Reshaping an antibody's contact surface on Paenibacillus DinB

The target is the putative damage-inducible protein DinB from Paenibacillus, possibly only one domain of it. The binder is an antibody Fv, a heavy and a light variable domain, and residues are numbered sequentially along each chain.

Target sequence: MNHIIRIFDHMYWANTKIVHSLQAIEGDIEKLLRLFAHVLSAEKVWLTRINGKDASMISIWPDDFSLEECENIVQENNAGFMHYFKQHTDADLLNVISYRNSKGEGFNTTVYDILTQVSLHGSYHRGQLAALLRKEGIEPINTDYITFVRQLDDVGTNE

Starting design, heavy then light: VH: EVQLVESGGGLVQPGRSLRLSCAASGFDFLVNYMHWVRQVPGKGLEWVSGIDPLSTSTGYVKSVKGRFTISRDNAKNSLYLQMNSLRAEDTALYYCVKMLMTMSLGSPFNSWGQGTLVTVSS VL: DIQMTQSPSTLSASVGDRVTITCRASQSIDDELAWYQQKPGKAPKFLIYKASNLARGTPSRFSGSGDGTEFSLTISSLQPDDFATYYCLESYSSPLTFGQGTKVEIK

Backbone model:
Amino acid sequence: MNHIIRIFDHMYWANTKIVHSLQAIEGDIEKLLRLFAHVLSAEKVWLTRINGKDASMISIWPDDFSLEECENIVQENNAGFMHYFKQHTDADLLNVISYRNSKGEGFNTTVYDILTQVSLHGSYHRGQLAALLRKEGIEPINTDYITFVRQLDDVGTNE
Amino acid sequence: EVQLVESGGGLVQPGRSLRLSCAASGFDFLVNYMHWVRQVPGKGLEWVSGIDPLSTSTGYVKSVKGRFTISRDNAKNSLYLQMNSLRAEDTALYYCVKMLMTMSLGSPFNSWGQGTLVTVSS
Amino acid sequence: DIQMTQSPSTLSASVGDRVTITCRASQSIDDELAWYQQKPGKAPKFLIYKASNLARGTPSRFSGSGDGTEFSLTISSLQPDDFATYYCLESYSSPLTFGQGTKVEIK
Repeated sequence: MNHIIRIFDHMYWANTKIVHSLQAIEGDIEKLLRLFAHVLSAEKVWLTRINGKDASMISIWPDDFSLEECENIVQENNAGFMHYFKQHTDADLLNVISYRNSKGEGFNTTVYDILTQVSLHGSYHRGQLAALLRKEGIEPINTDYITFVRQLDDVGTNE
Repeated sequence: EVQLVESGGGLVQPGRSLRLSCAASGFDFLVNYMHWVRQVPGKGLEWVSGIDPLSTSTGYVKSVKGRFTISRDNAKNSLYLQMNSLRAEDTALYYCVKMLMTMSLGSPFNSWGQGTLVTVSS
Repeated sequence: DIQMTQSPSTLSASVGDRVTITCRASQSIDDELAWYQQKPGKAPKFLIYKASNLARGTPSRFSGSGDGTEFSLTISSLQPDDFATYYCLESYSSPLTFGQGTKVEIK
């Protein structure tokens, strides 16, 4: 459990970094914002599913999110996952979640694999955001896991 | 090196207002929770208020709700506490505090400023 | 709101003594507890995170233990630099709550 929580600490840090990068851009950020909104919506879908609730009303490619709405969702998703971790144990990672995709097809996936997917999916699309920023002549923000770890200087191992 | 430098304390009469500032440097301010903690001289520590990195959520101890407002300016690496309707019991040394965004580490208060003194007296 | 109760409030000890400070939470806070040391006229110093993990620079004579509602800070052999006031802090839920402090004094 604790190393999964660490991966989600990285996700919160990385998404916060993306928000700040988007806030700094003058001009049209619609393409960047749509991609980032997808990352956050996918997180919300999976969080809803692991809580045993119906995610069918959640758009995974919302067209009209503002940056302010994304800011709120970053916080809401983090609070939701942290609440999930407080209510569950290592054994619960093996629980199987049943859900349907947008085509109505049924799947059964462990919580462990769902949480792994949320993290990997976020990192994948944050890489796409970095590529788009570079195309616009903007230095891409670093969201690598190791960069996050290096910023934990006051709580490291004794040396 | 992490530095948190508070300012804006002083002597004020009850019912007046005061604004505290905290200048942050030596770390990535944008990705940290920030807090105010106070201590009456010779007494214990009391958490006063906290704010997330994106200013979407704030928290307050019950005794200051409705009177104090926490805010941050991420462009200036600065934290603020607006204190209205001050009371004698608000007299304390006010610390600016950095908290890590890490549930996996227990979200510790890992850096503290030296404090700014607020005295509320007739 | 979570209540944090430290005991004792004051502890008199000699250099070389083993001392133990306890902190009790009014509800389970899992292991989301930190310990701080404060000397007069100074800001608190971060000692221990997540109940039992030493922060960088904390001497190995310090140790923390506990989970749920019962926690302790132990100094295995008290040194002159360790005479200070110690606080626990829960970070489980807002509002965040300190213990009232334990002053460790020279006997």

The starting design sits mostly on target helices. Residues labeled heavy or light belong to the binder; all others belong to the target. In CDR-H1, heavy D28 forms a salt bridge with K17, heavy V31 lies against W13, T16 and K17, and heavy Y33 meets Y12. In CDR-H2, heavy L54 covers T16, V19, E71 and V74, while heavy T56 touches E71, N72 and Q75. CDR-H3 reaches I5, R6 and D9 through heavy M103 and S104, and V155 through heavy L100 and L105. The light chain adds F46 and Y49 against V155, K50 hydrogen-bonded to N2, and Y92 at K86.

Every structure here is computed, and so is every outcome: the changes in binding are a model's predictions, not observations. Each mutant is compared with the running best, which at first is the starting design.

The first mutant carries two heavy-chain replacements, D28E in CDR-H1 and L54V in CDR-H2. Its binding is predicted to trail that of the running best, so neither is kept. Heavy E28 preserves the salt bridge with K17 and adds hydrogen bonds to W13 and Q151. Heavy V54, however, gives up T16, V19, E71 and V74 and touches only Q75. Valine is smaller than leucine, which probably leaves this greasy patch less well covered, though the pair was not separated.

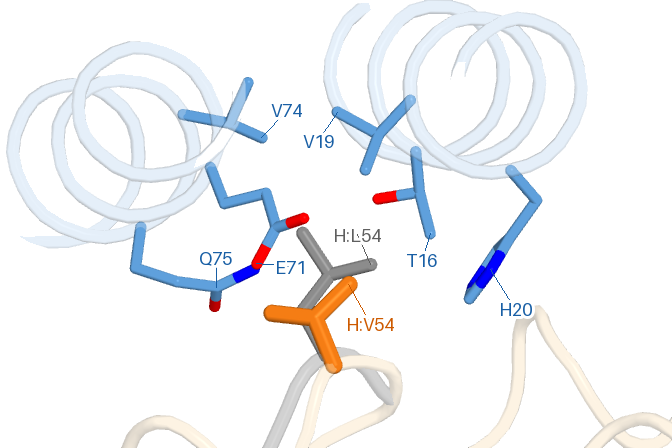
Heavy L54V, with the old side chain in gray, the new one in orange, and target residues T16, V19, H20, E71, V74 and Q75 in blue. The close-ups each come from a single predicted structure, whose polar contacts are dashed; the text counts only contacts that most of the models share.

The second mutant joins heavy V31I in CDR-H1 to light Y92K in CDR-L3. Taken alone, it may well bind the target less tightly than the running best, by the model's prediction, and it is set aside. Heavy I31 still meets W13 and K17 but loses T16. Light Y92 lay against K86 and hydrogen-bonded to it through its backbone; light K92 instead brings a second positive charge near K86, and that repulsion is a likely part of the loss. Heavy Y33 also loses its hydrogen bond to Y12. A new salt bridge from heavy K98 to D154 does not make up the difference.

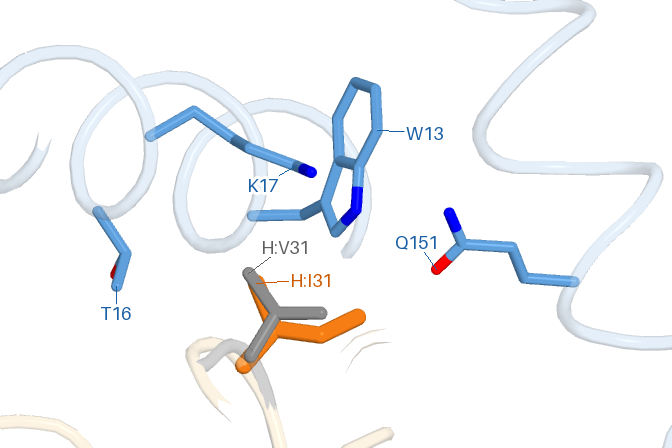
Heavy V31I beside target residues W13, T16, K17 and Q151.

The next mutant has heavy L30I in CDR-H1 and heavy T56K in CDR-H2. Applied to the running best, the pair is predicted to favor binding, and both replacements are carried forward. Heavy I30 still rests on H20, without the backbone hydrogen bond that L30 made there. Heavy K56 keeps the neighbors of T56, namely E71, N72 and Q75, and adds a salt bridge with E71 and a hydrogen bond to N72. Opposite charges meeting at E71 plausibly help, although L30I may contribute too.

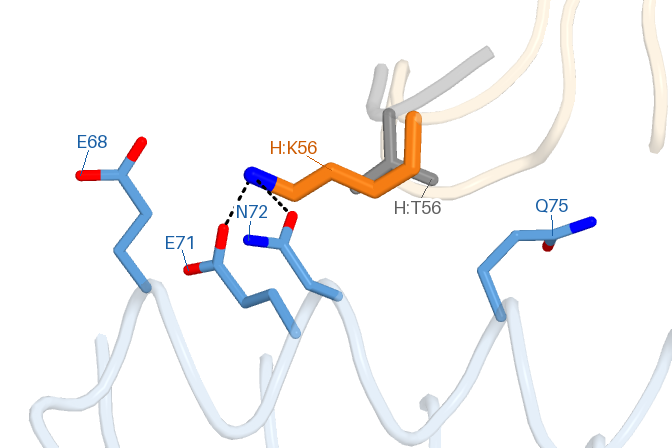
Heavy T56K beside target residues E68, E71, N72 and Q75.

Now heavy D28L in CDR-H1 is paired with heavy N110K in CDR-H3. Should they be adopted, the target is expected to be held far more weakly; the running best stays. Heavy L28 still touches K17 but cannot form the salt bridge that D28 made. Heavy N110 hydrogen-bonds to D154, whereas K110 only lies against it, with no salt bridge formed despite the opposite charges. Losing the charge pair at K17 is a reasonable suspect, but the two replacements cannot be told apart.

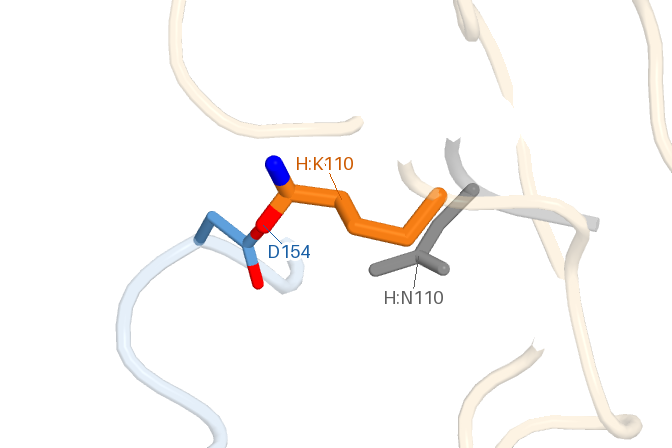
Heavy N110K beside target residue D154.

Another mutant combines heavy S57R in CDR-H2 with heavy T102I in CDR-H3. Its predicted binding to the target underperforms the running best by a wide margin, and it is dropped. Heavy R57 makes fuller contact with Q75 than S57 did, and heavy I102 touches the same residues as T102: D9, F148 and L152. Heavy Y33 does lose its contact with Y12, but the contacts do not explain so large a fall.

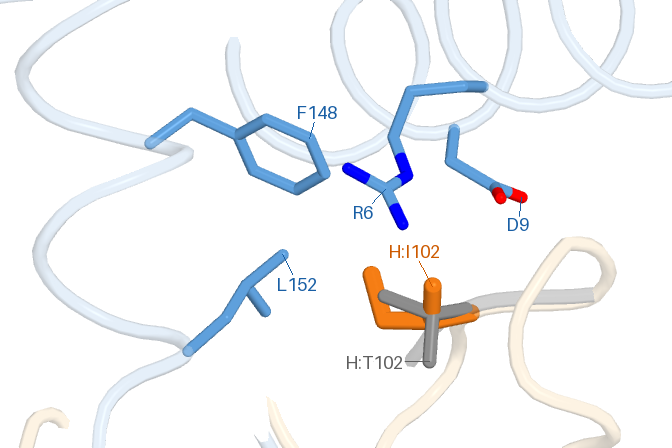
Heavy T102I beside target residues R6, D9, F148 and L152.

Heavy K56T, which restores the original threonine in CDR-H2, comes with heavy L100I in CDR-H3. For this pair the model expects binding to fall, so K56 and L100 remain. Heavy T56 still touches E71 and N72 but loses the salt bridge, the hydrogen bond and the contact with Q75. Heavy I100 stays against V155, as L100 did. The missing charge pair with E71 is the clearest candidate cause, though light K50 also loses its hydrogen bond to N2.

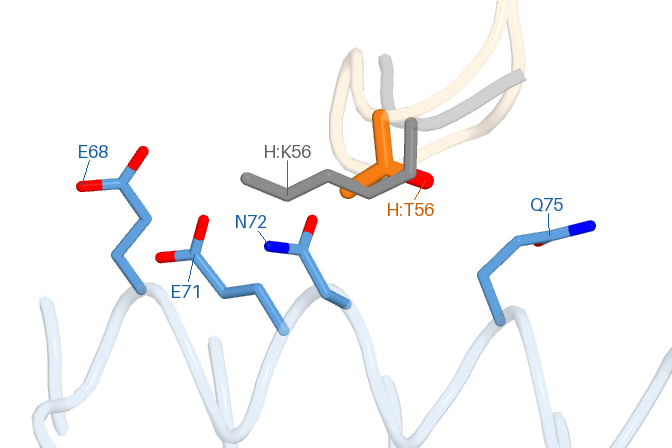
Heavy K56T beside target residues E68, E71, N72 and Q75.

Two CDR-H3 replacements follow, heavy L100K and heavy S104Q. Binding by this mutant is predicted to trail that of the running best by a large margin, and the running best is unchanged. Heavy K100 touches D153 and V155 without forming a salt bridge. Heavy S104 had rested on I5 and R6, hydrogen-bonded to R6 and D9, and made a backbone hydrogen bond to D9; Q104 retains only slight contact with R6 and D9. The longer glutamine probably suits this tight spot poorly, but L100K may share the blame.

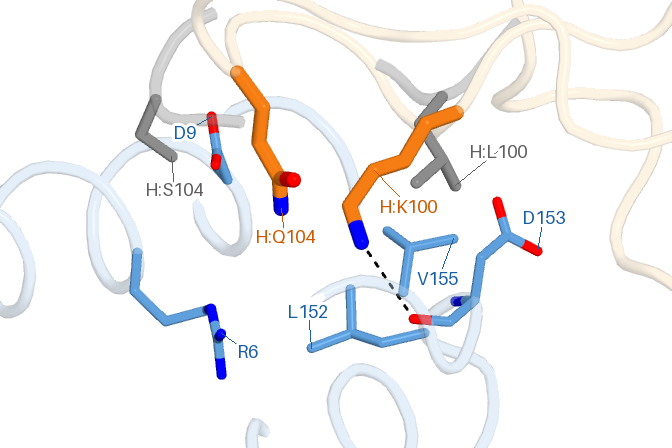
Heavy S104Q and L100K, with the old binder laid onto the new pose, beside target residues R6, D9, L152, D153 and V155.

Heavy L54I in CDR-H2 is then tried with light Y92D in CDR-L3. Taken alone, this mutant may well bind the target less tightly than the running best, the model predicts, and it goes no further. Heavy I54 holds V19 and E71 and picks up Q75, but loses T16 and V74. Light D92 gains a salt bridge with K86 in exchange for the tyrosine's contact and backbone hydrogen bond. Isoleucine matches leucine in size but not in shape, which may explain the poorer cover at position 54; the favorable new charge pair evidently does not rescue the mutant.

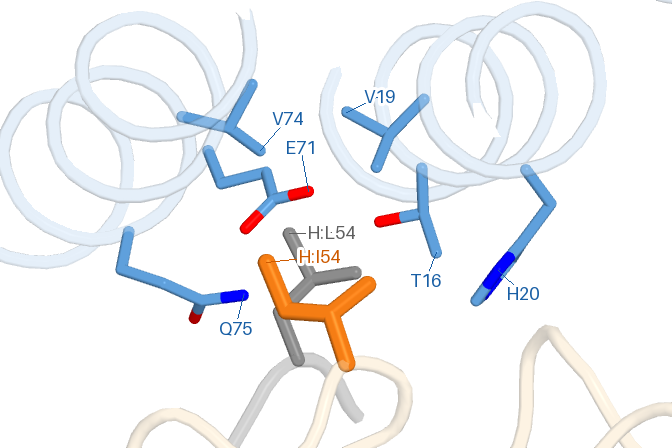
Heavy L54I beside target residues T16, V19, H20, E71, V74 and Q75.

Heavy K56T returns, this time with heavy M101E in CDR-H3. Applied to the running best, the combination is predicted to disfavor binding strongly, and it is not kept. Heavy T56 again lacks the salt bridge with E71 and the hydrogen bond to N72. Heavy M101 had been lying against Y12 and W13; E101 leaves both and touches M82. A charged side chain among aromatic and nonpolar neighbors is a likely burden, on top of whatever the loss of K56 costs.

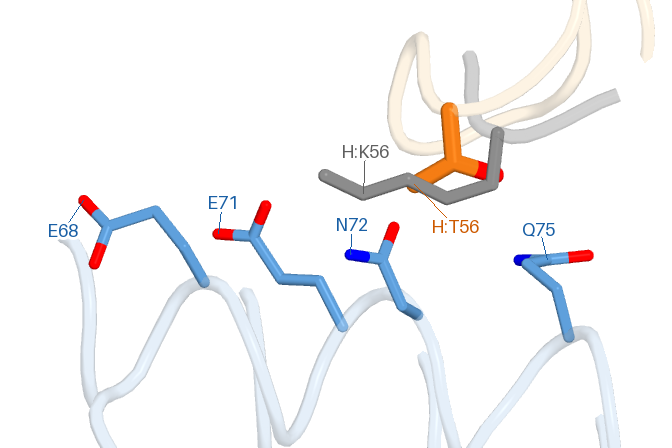
Heavy K56T beside target residues E68, E71, N72 and Q75.

The following mutant changes the light chain only: E32Y in CDR-L1 and A55R in CDR-L2. Should both be adopted, the target is expected to be held more tightly, and they join the running best. Light E32 had no lasting contact with the target, and Y32 only grazes I5. Light R55 comes near D154 and V155, again with slight contact. Positive charge near D154 may help, but such thin contacts do not fully explain the gain. Heavy Y33 also regains its hydrogen bond to Y12.

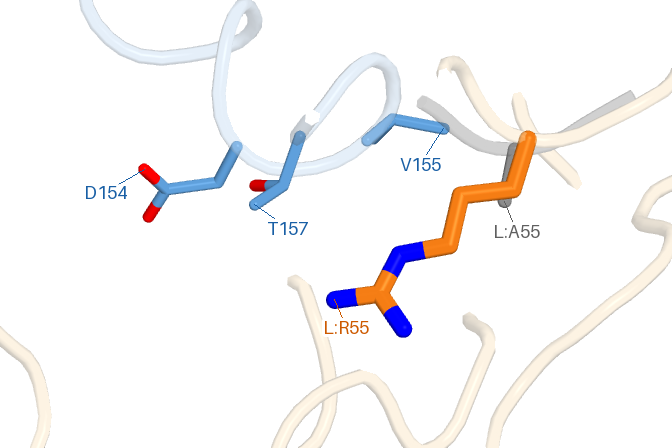
Light A55R beside target residues D154, V155 and T157.

Two more CDR-H3 positions change with heavy L100M and heavy M103F. The mutant's predicted binding to the target parallels the running best, so the running best is left as it is. Heavy M100 keeps V155 and adds L152, while heavy L105 lets go of L152. Heavy F103 still covers I5, M82 and K86 and keeps the backbone hydrogen bond to D9, losing only F85. One nonpolar side chain replaces another at each site, which fits the small effect.

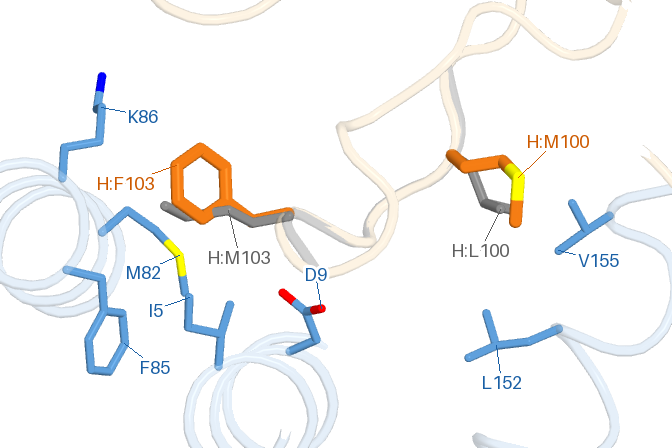
Heavy M103F and L100M beside target residues I5, D9, M82, F85, K86, L152 and V155.

Heavy T102S and heavy S104D, also in CDR-H3, are tested together. For these the model expects binding to hold, and they are not carried forward. Heavy S102 swaps the contacts with D9, F148 and L152 for a hydrogen bond to D9. Heavy D104 forms a salt bridge with R6 and keeps the backbone hydrogen bond to D9, but loses the one to N2. Gains and losses seem to offset each other.

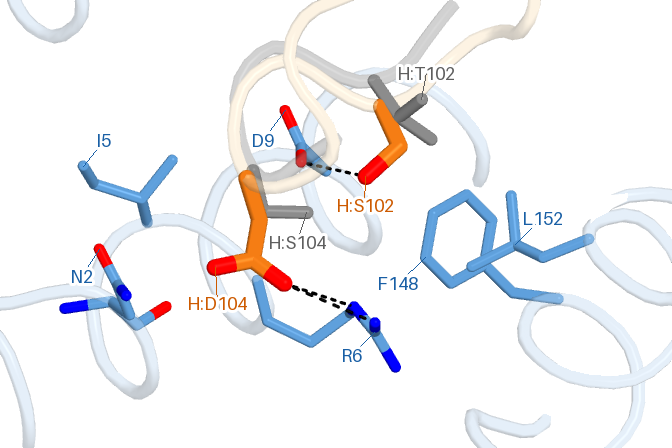
Heavy S104D and T102S beside target residues N2, I5, R6, D9, F148 and L152.

Heavy D52N in CDR-H2 is combined with heavy S104R in CDR-H3. Binding by this mutant is predicted to trail that of the running best by a large margin, and it is rejected. Heavy N52 trades contact with Q75 for a hydrogen bond to it. Heavy R104 abandons I5 and R6, along with the hydrogen bonds of S104, and only brushes D9, N78 and M82. Arginine is probably too large for the place serine fills, and its charge matches that of R6.

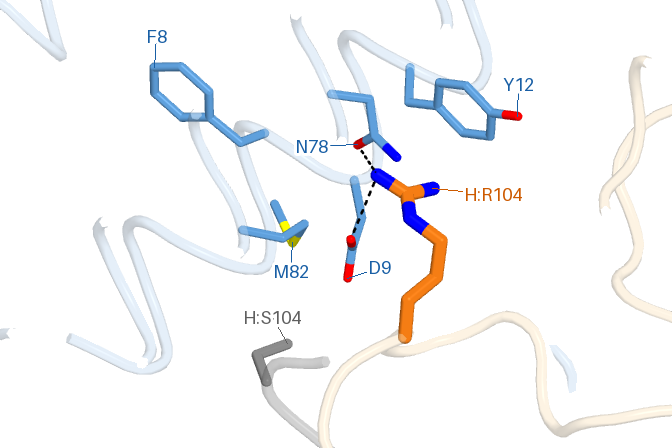
Heavy S104R, with the old binder laid onto the new pose, beside target residues F8, D9, Y12, N78 and M82.

Heavy T102A and heavy L105V trim two CDR-H3 side chains. Taken alone, this mutant may well bind the target more tightly than the running best, according to the model, and both replacements are adopted. Heavy A102 touches L152 but no longer D9 or F148; heavy V105 keeps V155 but not L152. Heavy Y33 loses its hydrogen bond to Y12 as well. Fewer contacts accompany a better prediction, so the contacts do not explain this result.

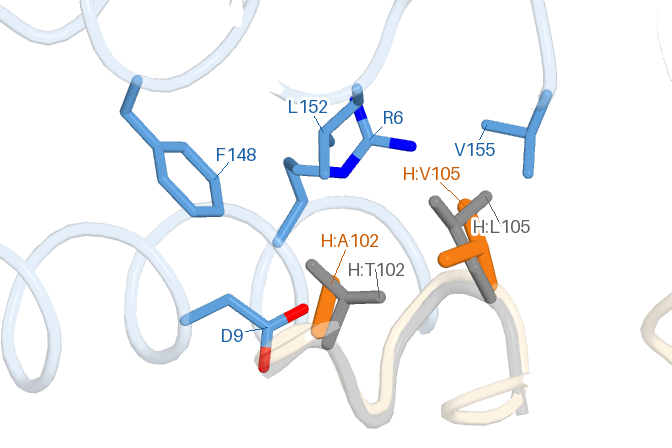
Heavy T102A and L105V beside target residues R6, D9, F148, L152 and V155.

This mutant is the overall best. It combines heavy L30I, T56K, T102A and L105V with light E32Y and A55R, and its predicted binding is far better than that of the starting design. In its final model, light R55 forms a salt bridge with D154.

Final design, heavy then light: VH: EVQLVESGGGLVQPGRSLRLSCAASGFDFIVNYMHWVRQVPGKGLEWVSGIDPLSKSTGYVKSVKGRFTISRDNAKNSLYLQMNSLRAEDTALYYCVKMLMAMSVGSPFNSWGQGTLVTVSS VL: DIQMTQSPSTLSASVGDRVTITCRASQSIDDYLAWYQQKPGKAPKFLIYKASNLRRGTPSRFSGSGDGTEFSLTISSLQPDDFATYYCLESYSSPLTFGQGTKVEIK

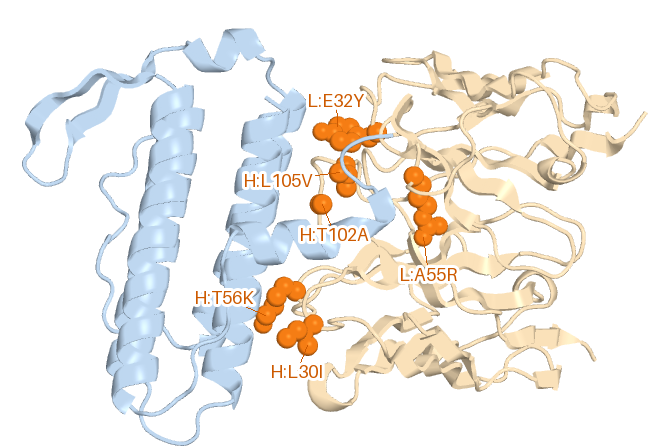
The whole final complex, with the target in pale blue, the binder in pale orange, and the side chains that differ from the start as orange spheres.

What does this target want from a binder? The predictions favor a positive side chain at heavy 56, facing E71: lysine arrived with a gain, and both returns to threonine came with losses, always alongside another replacement. They favor an acidic residue at heavy 28 to pair with K17, although glutamate arrived in a weaker mutant. Heavy 54 is best left as leucine over T16, V19 and V74, since valine and isoleucine both lost cover there.

In CDR-H3, heavy 104 calls for a small side chain beside R6 and D9: serine serves well, aspartate is tolerated, and glutamine and arginine accompany large losses. Nonpolar residues suit heavy 100, 101, 103 and 105, and charge at 100 or 101 is best avoided. Heavy 102 appears to prefer something small, as alanine came with a gain and isoleucine with a large loss. On the light chain, tyrosine at 92 is the safest choice near K86, and arginine at 55 is favored near D154. Most of these replacements were tested in pairs, so each lesson is a lead to test singly, not a settled rule.